The starting design is a minibinder of 78 residues with three helices, and the predictions cannot settle how it sits on its target, a WYL domain-containing protein. Every structure and every effect described here is computed rather than measured.

Target sequence: MPYEVTFTKRVEIMDRGHYINECCVGGDAVVEHLLPAVERRYVAVRANQEDWGWFIWCRQQGVKLAIDIHADDPEQGRFRIHLTSRLRRWGLIDSTRDTPELDELRDLVVAELTPWVDGPCHFARVDKSDQ

Starting binder sequence: SVDAALNRLEQKLKDFKASLDTAPDVSDEVDDQAVLIEQMVNFGSKQKLTPEQQARLDKLIATQKELFKRQEELARQQ

Co-folded model of the target and the binder:
């Protein structure tokens, strides 16, 4: 079951040509903040933006982990992060699961955000019905 | 745009299919492709898709599902 973290942090916004889509605006600053801690803890770390937002992918012990970053209101510094994990399996699209590795990633992300953001981090488990 | 995102996903699926034809171990590619389609589904749920866009997305999901089932069968035989 994925986790969602929401927070406010006013960040420097690059020229709009830097971003693929509105949901990407400012997410590069969030990636820049989180990436060192992720690289220290995990392997196969990759970060980029796509038409649907910024992300950091990494792995631990056969588990693929994803930090998906969405700008809800970049001018007000409002961001949303979804955290997911997948075991290395093939088959149907719905292979996402809860793992201890996901809980560890959640703790790392919250620990890195808490001293940095402009207010509280709001943490929730995301029901699949919200998809 | 939604059309641009669908074009991107379609290209990634073509690249994934090509990698299945050329290499026996595609574990990382399977994991990446699974994440990409979930990202697009989440993005699409926030958008109001036209019937044509929804049909395109549904077709891409179905294609990926078939490719994953085939790859799972091949991996199980090893």
């Amino acid at each position: 079951m994925p986790y969602e973290v929401t927070f406010t942090k006013r960040v420097e916004i690059m020229d709009r040509g830097h971003y693929i889509n509105e949901c990407c605006v400012g997410g590069d600053a969030v990636v820049e903040h989180l990436l060192p801690a992720v690289e220290r803890r995990y392997v196969a770390v990759r970060a980029n933006q796509e038409d649907w937002g910024w992300f950091i992918w990494c792995r631990q012990q056969g588990v693929k982990l994803a930090i998906d970053i969405h700008a809800d209101d970049p001018e007000q510094g409002r961001f949303r992060i979804h955290l997911t994990s997948r075991l290395r399996r093939w088959g149907l699209i719905d292979s996402t699961r809860d793992t201890p590795e996901l809980d560890e990633l959640r703790d790392l992300v919250v620990a890195e955000l808490t001293p940095w953001v402009d207010g509280p981090c709001h943490f929730a488990r995301v029901d699949k019905s919200d998809q | 745009s939604v059309d641009a995102a669908l074009n991107r996903l379609e290209q990634k699926l073509k690249d994934f299919k090509a990698s299945l034809d050329t290499a026996p171990d595609v574990s990382d590619e399977v994991d990446d492709q699974a994440v990409l389609i979930e990202q697009m589904v989440n993005f699409g749920s926030k958008q109001k898709l036209t019937p044509e866009q929804q049909a395109r997305l549904d077709k891409l999901i179905a294609t990926q599902k078939e490719l994953f089932k085939r790859q799972e069968e091949l991996a199980r035989q090893q």

Each round mutates the working design, meaning the best binder so far, and compares the variant with it. Only an improvement is carried forward.

Round 1 makes Arg8Tyr in the binder's first helix, and predicted binding is weaker than for the working design. A flexible, positively charged side chain gives way to a neutral aromatic ring. Neither version has a dependable position on the target, so no particular contact explains the loss. Arg8 stays.

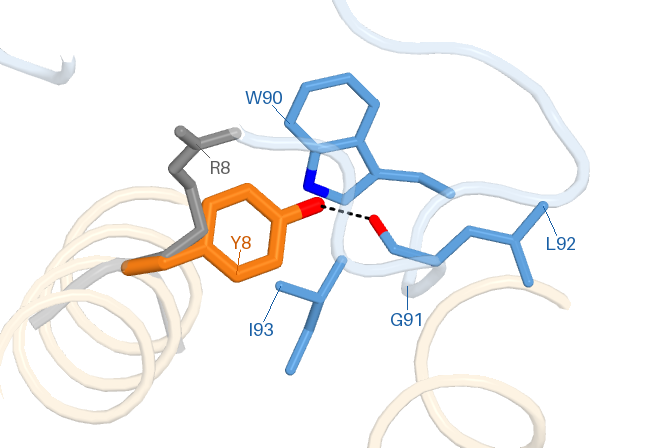
Arg8Tyr with target Trp90, Gly91, Leu92 and Ile93, the old binder laid onto the new pose, showing the old side chain in gray, the new one in orange and target residues in blue. In every panel, a dashed line is a polar contact in that particular model; a bond that most other predictions lack is treated as absent in the text.

Round 2 pairs Ala4Phe in the first helix with Ser27Glu in the loop that follows. The predicted affinity of this variant, set against the working design, comes out about even. Adding a large hydrophobic ring and a negative charge leaves the binder's placement unresolved, and neither mutation is kept.

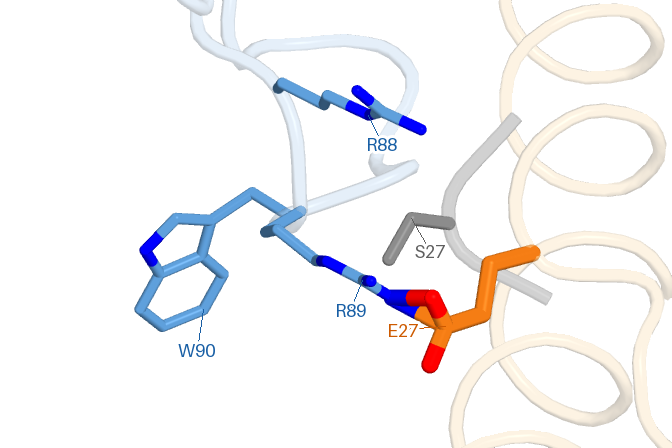
Ser27Glu, shown with target Arg88, Arg89 and Trp90.

Round 3 combines Arg8Lys with Val35Ala in the second helix, and computed affinity stands below that of the working design. Lysine keeps the positive charge but lacks arginine's broad guanidinium group, while alanine offers less hydrophobic surface than valine. With no reliable pose before or after, this round alone cannot say which change matters. Both are dropped.

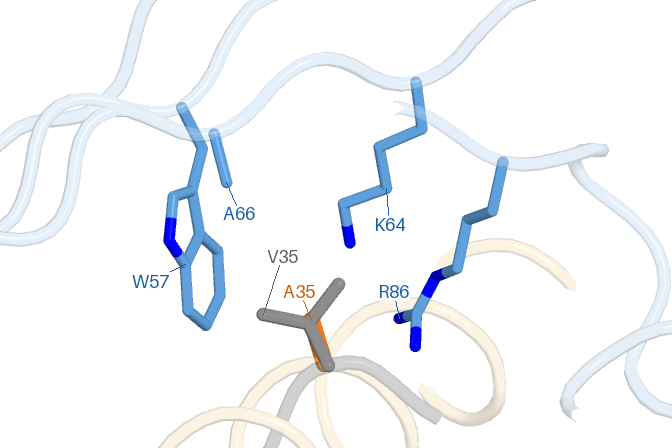
Val35Ala, shown with target Trp57, Lys64, Ala66 and Arg86.

In round 4, Glu72Asp in the third helix gives predicted binding roughly equivalent to the working design's. The charge is unchanged and the side chain is one carbon shorter. The variant does take up a defined position, with binder Asp72 resting against Gly91 and Ile93 in a target loop, but a clearer pose need not mean a better design. Glu72 remains.

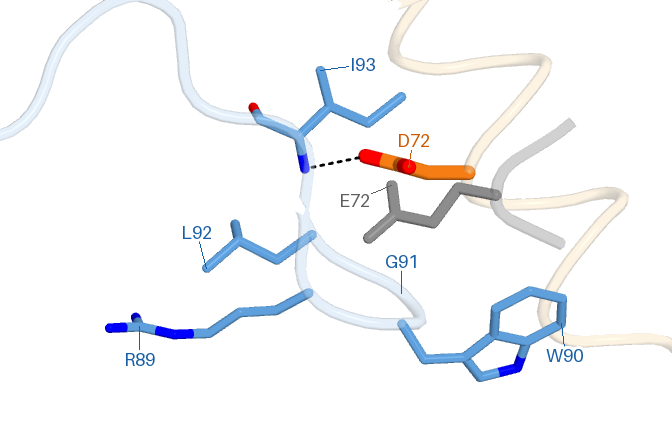
Glu72Asp, shown with the target stretch from Arg89 to Ile93.

Round 5 tests Val35Ala alone, and its modelled affinity comes out about even with the working design's. The placement is still uncertain, and the mutation is not kept. Since trimming this valine costs little by itself, the loss in round 3 probably came from Arg8Lys, alone or through the combination.

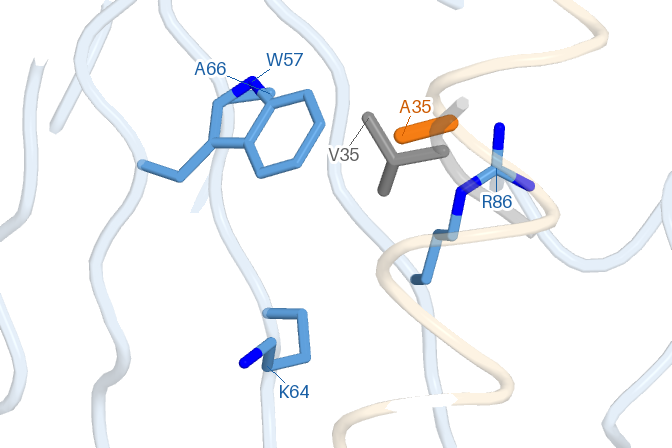
Val35Ala as a single mutation, with target Trp57, Lys64, Ala66 and Arg86.

Round 6 introduces Ala75Ser near the end of the third helix, and expected affinity stands roughly level with that of the working design. Serine adds a small hydroxyl group, but without a trustworthy pose there is no way to identify a partner for it. The starting sequence remains the working design.

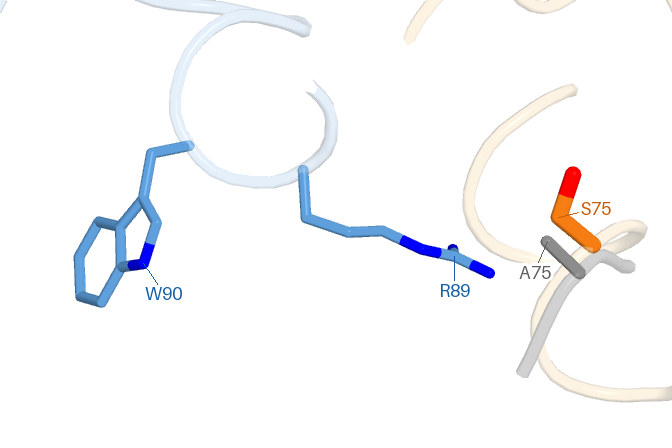
Ala75Ser, shown with target Arg89 and Trp90.

Round 7 makes Asp31Ala and Ala34Leu in the second helix, and predicted binding is far stronger than for the working design. The binder now settles into a defined pose. Yet its Ala31 only grazes target Arg59, Arg88, Leu92 and Asp94, and its Leu34 just brushes target Ile93.

Removing the aspartate may relieve repulsion from target Asp94, although the nearby arginines would ordinarily welcome an acid. Alanine also favors a helix more than aspartate does, and leucine suits a hydrophobic neighbor. These light contacts do not fully explain so large a gain, and neither mutation can be credited separately. Both enter the working design.

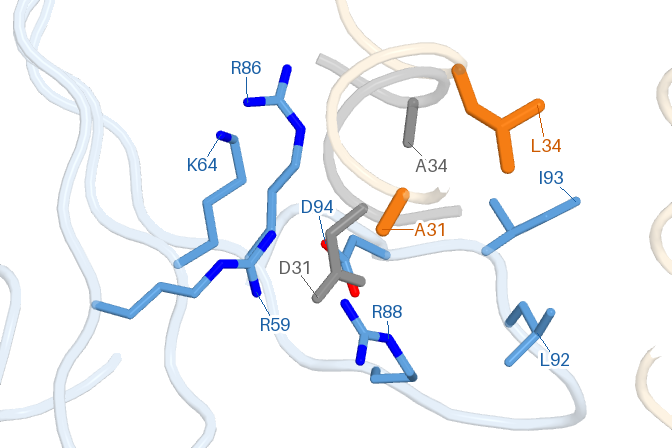
Asp31Ala and Ala34Leu, with target residues including Arg59, Arg88, Leu92, Ile93 and Asp94.

Round 8 combines Arg8Lys with Ala75Phe, and the variant's predicted affinity comes out far behind the new working design's. Before the change, binder Arg8 lies against target Asp51 and forms a salt bridge with it, while binder Ala75 touches target Leu92. Afterward the binder has no clear position. Lysine may fail to reproduce arginine's geometry, or phenylalanine may crowd the target loop. Neither is kept.

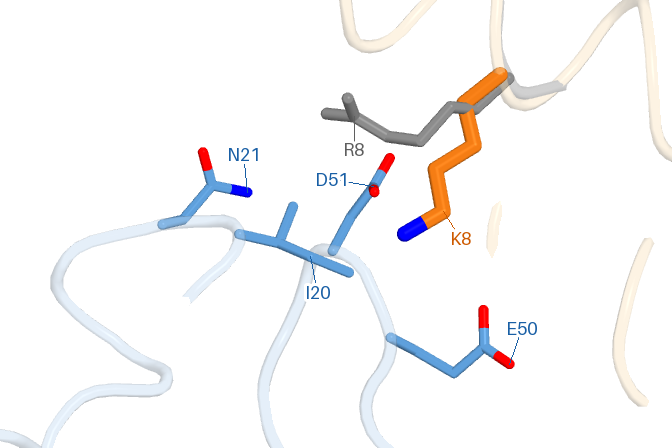
Arg8Lys with target Ile20, Asn21, Glu50 and Asp51, the variant laid onto the earlier design's pose.

Round 9 makes Arg8Gln alone, and computed affinity stands far below that of the working design. Glutamine can form hydrogen bonds, but it is neutral and cannot replace the salt bridge to target Asp51. This single mutation is enough to unsettle the pose, which suggests that the arginine anchors the first helix to that acidic loop residue. Arg8 is retained.

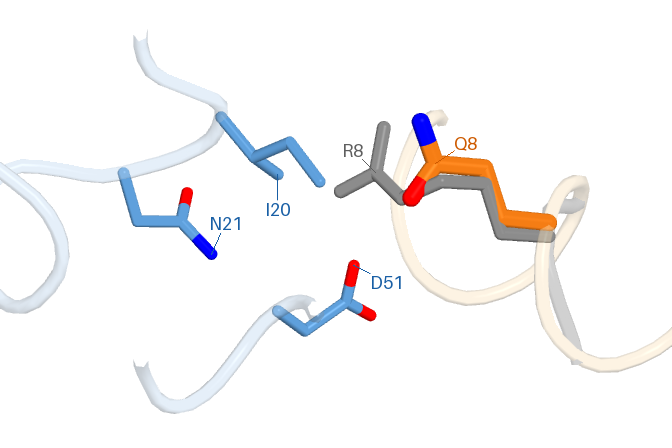
Arg8Gln with target Ile20, Asn21 and Asp51, the variant laid onto the earlier design's pose.

Round 10 brings Phe43Val in the second helix together with Ala75Glu, and modelled binding is far weaker than for the working design. Binder Phe43 had rested on target Asp51 and Trp52, and binder Ala75 on target Leu92, whereas the variant cannot be placed reliably. Valine lacks the ring's reach and is less comfortable in a helix, and glutamate puts a charge beside a hydrophobic residue. Either could be responsible, and both are discarded.

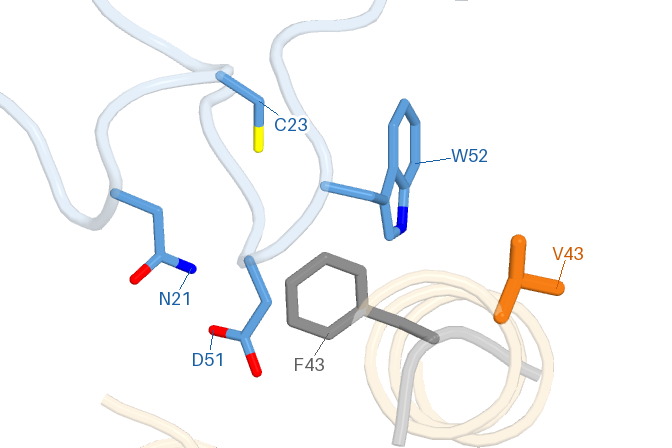
Phe43Val with target Asn21, Cys23, Asp51 and Trp52, the variant laid onto the earlier design's pose.

Round 11 makes Asp28His and Leu36Phe, both in the second helix. Set against the working design, predicted affinity comes out far behind. Binder Asp28 had formed salt bridges with target Arg59 and Arg88. Histidine still touches Arg59 and hydrogen bonds to it, but both bridges are gone. Binder Leu36 had fitted against target Glu50, Phe55 and Trp57, and the bulkier phenylalanine trades the Phe55 contact for one with Trp52.

The binder also shifts, and its Val26 and Glu72 leave target Leu92 and Ile93. Lost charge pairing and a poorer hydrophobic fit are both plausible causes, and the pair is dropped.

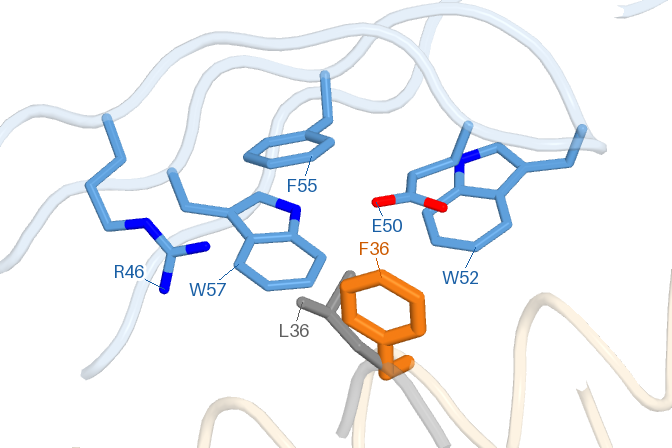
Leu36Phe, shown with target Arg46, Glu50, Trp52, Phe55 and Trp57.

Round 12 joins Arg8Met with Ala75Asp, and expected affinity stands far below that of the working design. The uncharged methionine rests on target Ile20, giving up the salt bridge to Asp51. The new aspartate only skims target Gly91 and Leu92, where alanine had sat against the leucine. Contacts appear elsewhere, including binder Ala5 with target Asp51 and binder Phe43 with target Cys23, but they evidently do not compensate. The result fits a need for Arg8, although Asp75 may contribute, and neither mutation is kept.

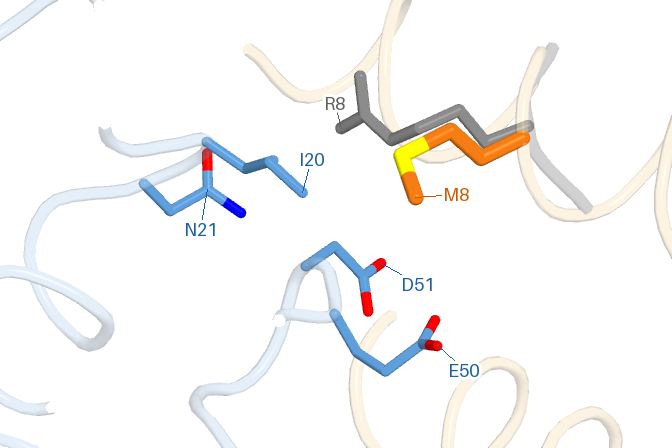
Arg8Met, shown with target Ile20, Asn21, Glu50 and Asp51.

In round 13, Gln39Ser in the second helix gives far weaker predicted binding than the working design. Like glutamine, serine touches target Trp52 and hydrogen bonds to target Asp68. However, the pose moves, and target Arg59 loses both its packing with binder Asp28 and its salt bridge with binder Asp32. A reasonable inference is that the shorter side chain reaches its partners only by drawing the helix out of position. Gln39 stays.

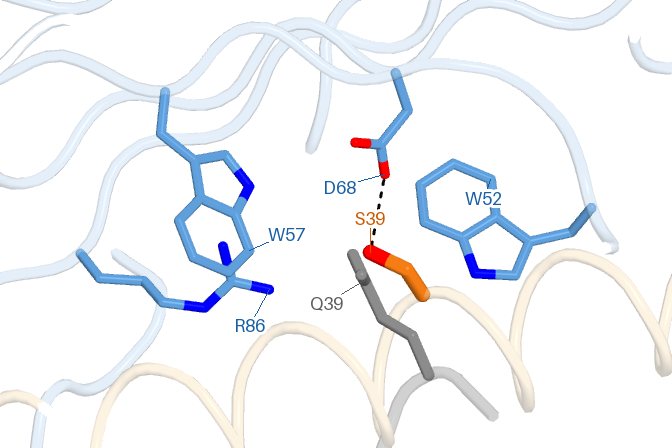
Gln39Ser, shown with target Trp52, Trp57, Asp68 and Arg86.

Round 14 makes Ala5Thr in the first helix, and the variant's predicted affinity comes out ahead of the working design's. Alanine scarcely reached target Asp51, whereas threonine sits against it and forms a hydrogen bond. Lying about one helical turn from binder Arg8, it probably reinforces the same anchor. An unfavorable approach between binder Asp32 and target Asp94, both negative, also disappears. Thr5 joins Ala31 and Leu34 in the working design.

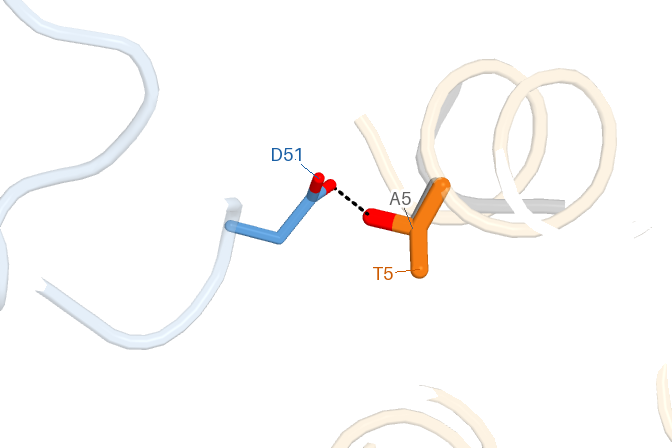
Ala5Thr, shown with target Asp51.

Round 15 pairs Pro24Glu, in the loop after the first helix, with Gln39Lys. Computed affinity stands about level with that of the working design. Binder position 24 has no lasting contact with the target in either form. Lys39 keeps the contact with target Trp52 and replaces the hydrogen bond to Asp68 with a salt bridge, consistent with a long polar side chain suiting this spot.

Elsewhere, binder Asp28 and Asp32 gain salt bridges to target Lys64 and Arg86, respectively, while binder Val26, Val35 and Ala75 lose some packing. The gains and losses may cancel, and the pair is not carried forward.

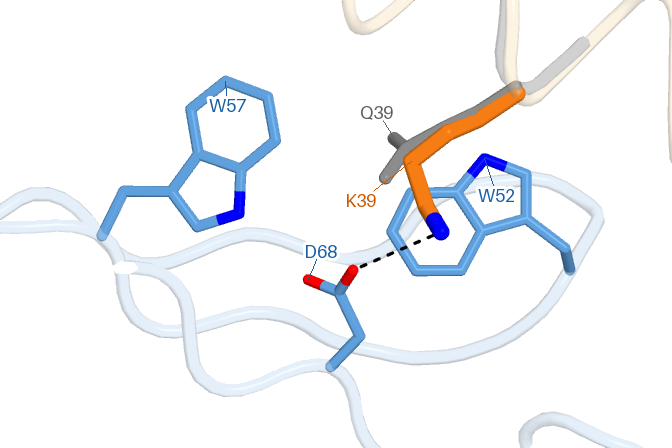
Gln39Lys, shown with target Trp52, Trp57 and Asp68.

Round 16 makes Phe43Tyr along with Arg76His in the third helix, and modelled binding is roughly equivalent to the working design's. Tyrosine keeps a ring against target Asp51 and Trp52, losing the contact with Cys23 but adding a hydrogen bond to Asn21. Binder position 76 stays peripheral, brushing target Leu92 instead of Trp90. Preserving the aromatic ring may be why the change is tolerated. The working design is unchanged.

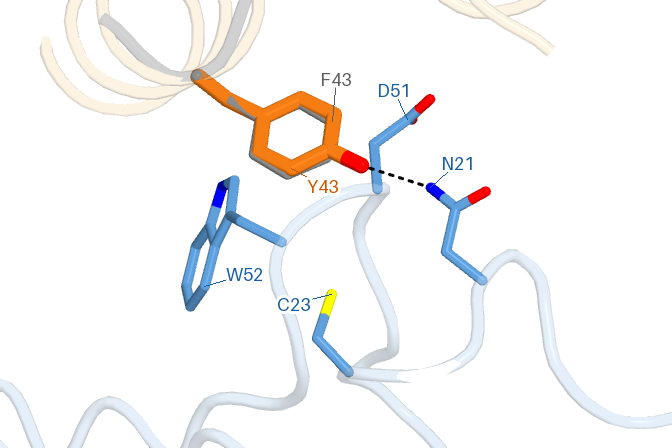
Phe43Tyr, shown with target Asn21, Cys23, Asp51 and Trp52.

Round 17 combines Arg8Met with Glu72Gly, and predicted affinity stands far below that of the working design. Methionine cannot form the salt bridge to target Asp51, and the binder loses its defined position even with Thr5 present. Binder Glu72 had no persistent target contact, but glycine could loosen the third helix, so the loss cannot be assigned wholly to position 8. Both mutations are dropped.

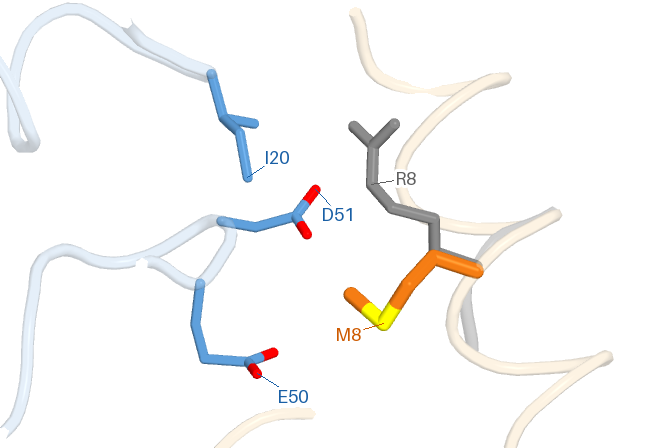
Arg8Met with target Ile20, Glu50 and Asp51, the variant laid onto the earlier design's pose.

The best design overall is the one from round 14, carrying Ala5Thr, Asp31Ala and Ala34Leu. It is predicted to bind far better than the starting design, and its interface is modelled with confidence.

Final binder sequence: SVDATLNRLEQKLKDFKASLDTAPDVSDEVADQLVLIEQMVNFGSKQKLTPEQQARLDKLIATQKELFKRQEELARQQ

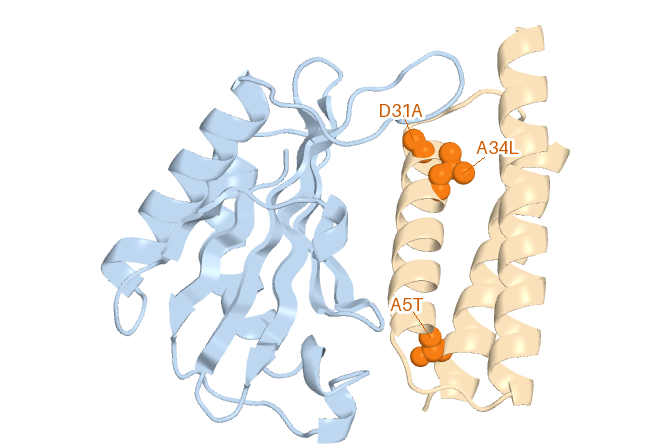
The whole final complex, with the target in pale blue, the binder in pale orange and the side chains that differ from the start as orange spheres.

Against this target, the predictions favor a binder whose first helix engages the acidic pair Glu50 and Asp51. Binder Arg8 forms a salt bridge to Asp51, Thr5 adds a hydrogen bond to it, and Lys12, which was never varied, pairs with Glu50. Every variant lacking Arg8 fares worse, including those with lysine, although lysine was tested only alongside other mutations.

The second helix carries much of the remaining interface. It begins with acids for the target's basic patch: binder Asp28, Glu29 and Asp32 between them pair with target Arg46, Arg59, Lys64 and Arg88. Hydrophobic binder Val35 and Leu36 then cover target Trp57. Binder position 39 appears to need a long polar side chain, glutamine or perhaps lysine, to reach target Trp52 and Asp68, and position 43 seems best served by an aromatic ring against target Asp51 and Trp52. At the edge of the interface, binder Ala31 and Leu34 are favored as a pair, while Gln71 and Ala75 on the third helix meet target Gly91.

The predictions argue most directly against replacing binder Arg8 or shortening Gln39 to serine. With less certainty, because the evidence comes from paired mutations, they also discourage removing the acid at 28, enlarging Leu36, losing the ring at 43, and placing a bulky or acidic side chain at 75.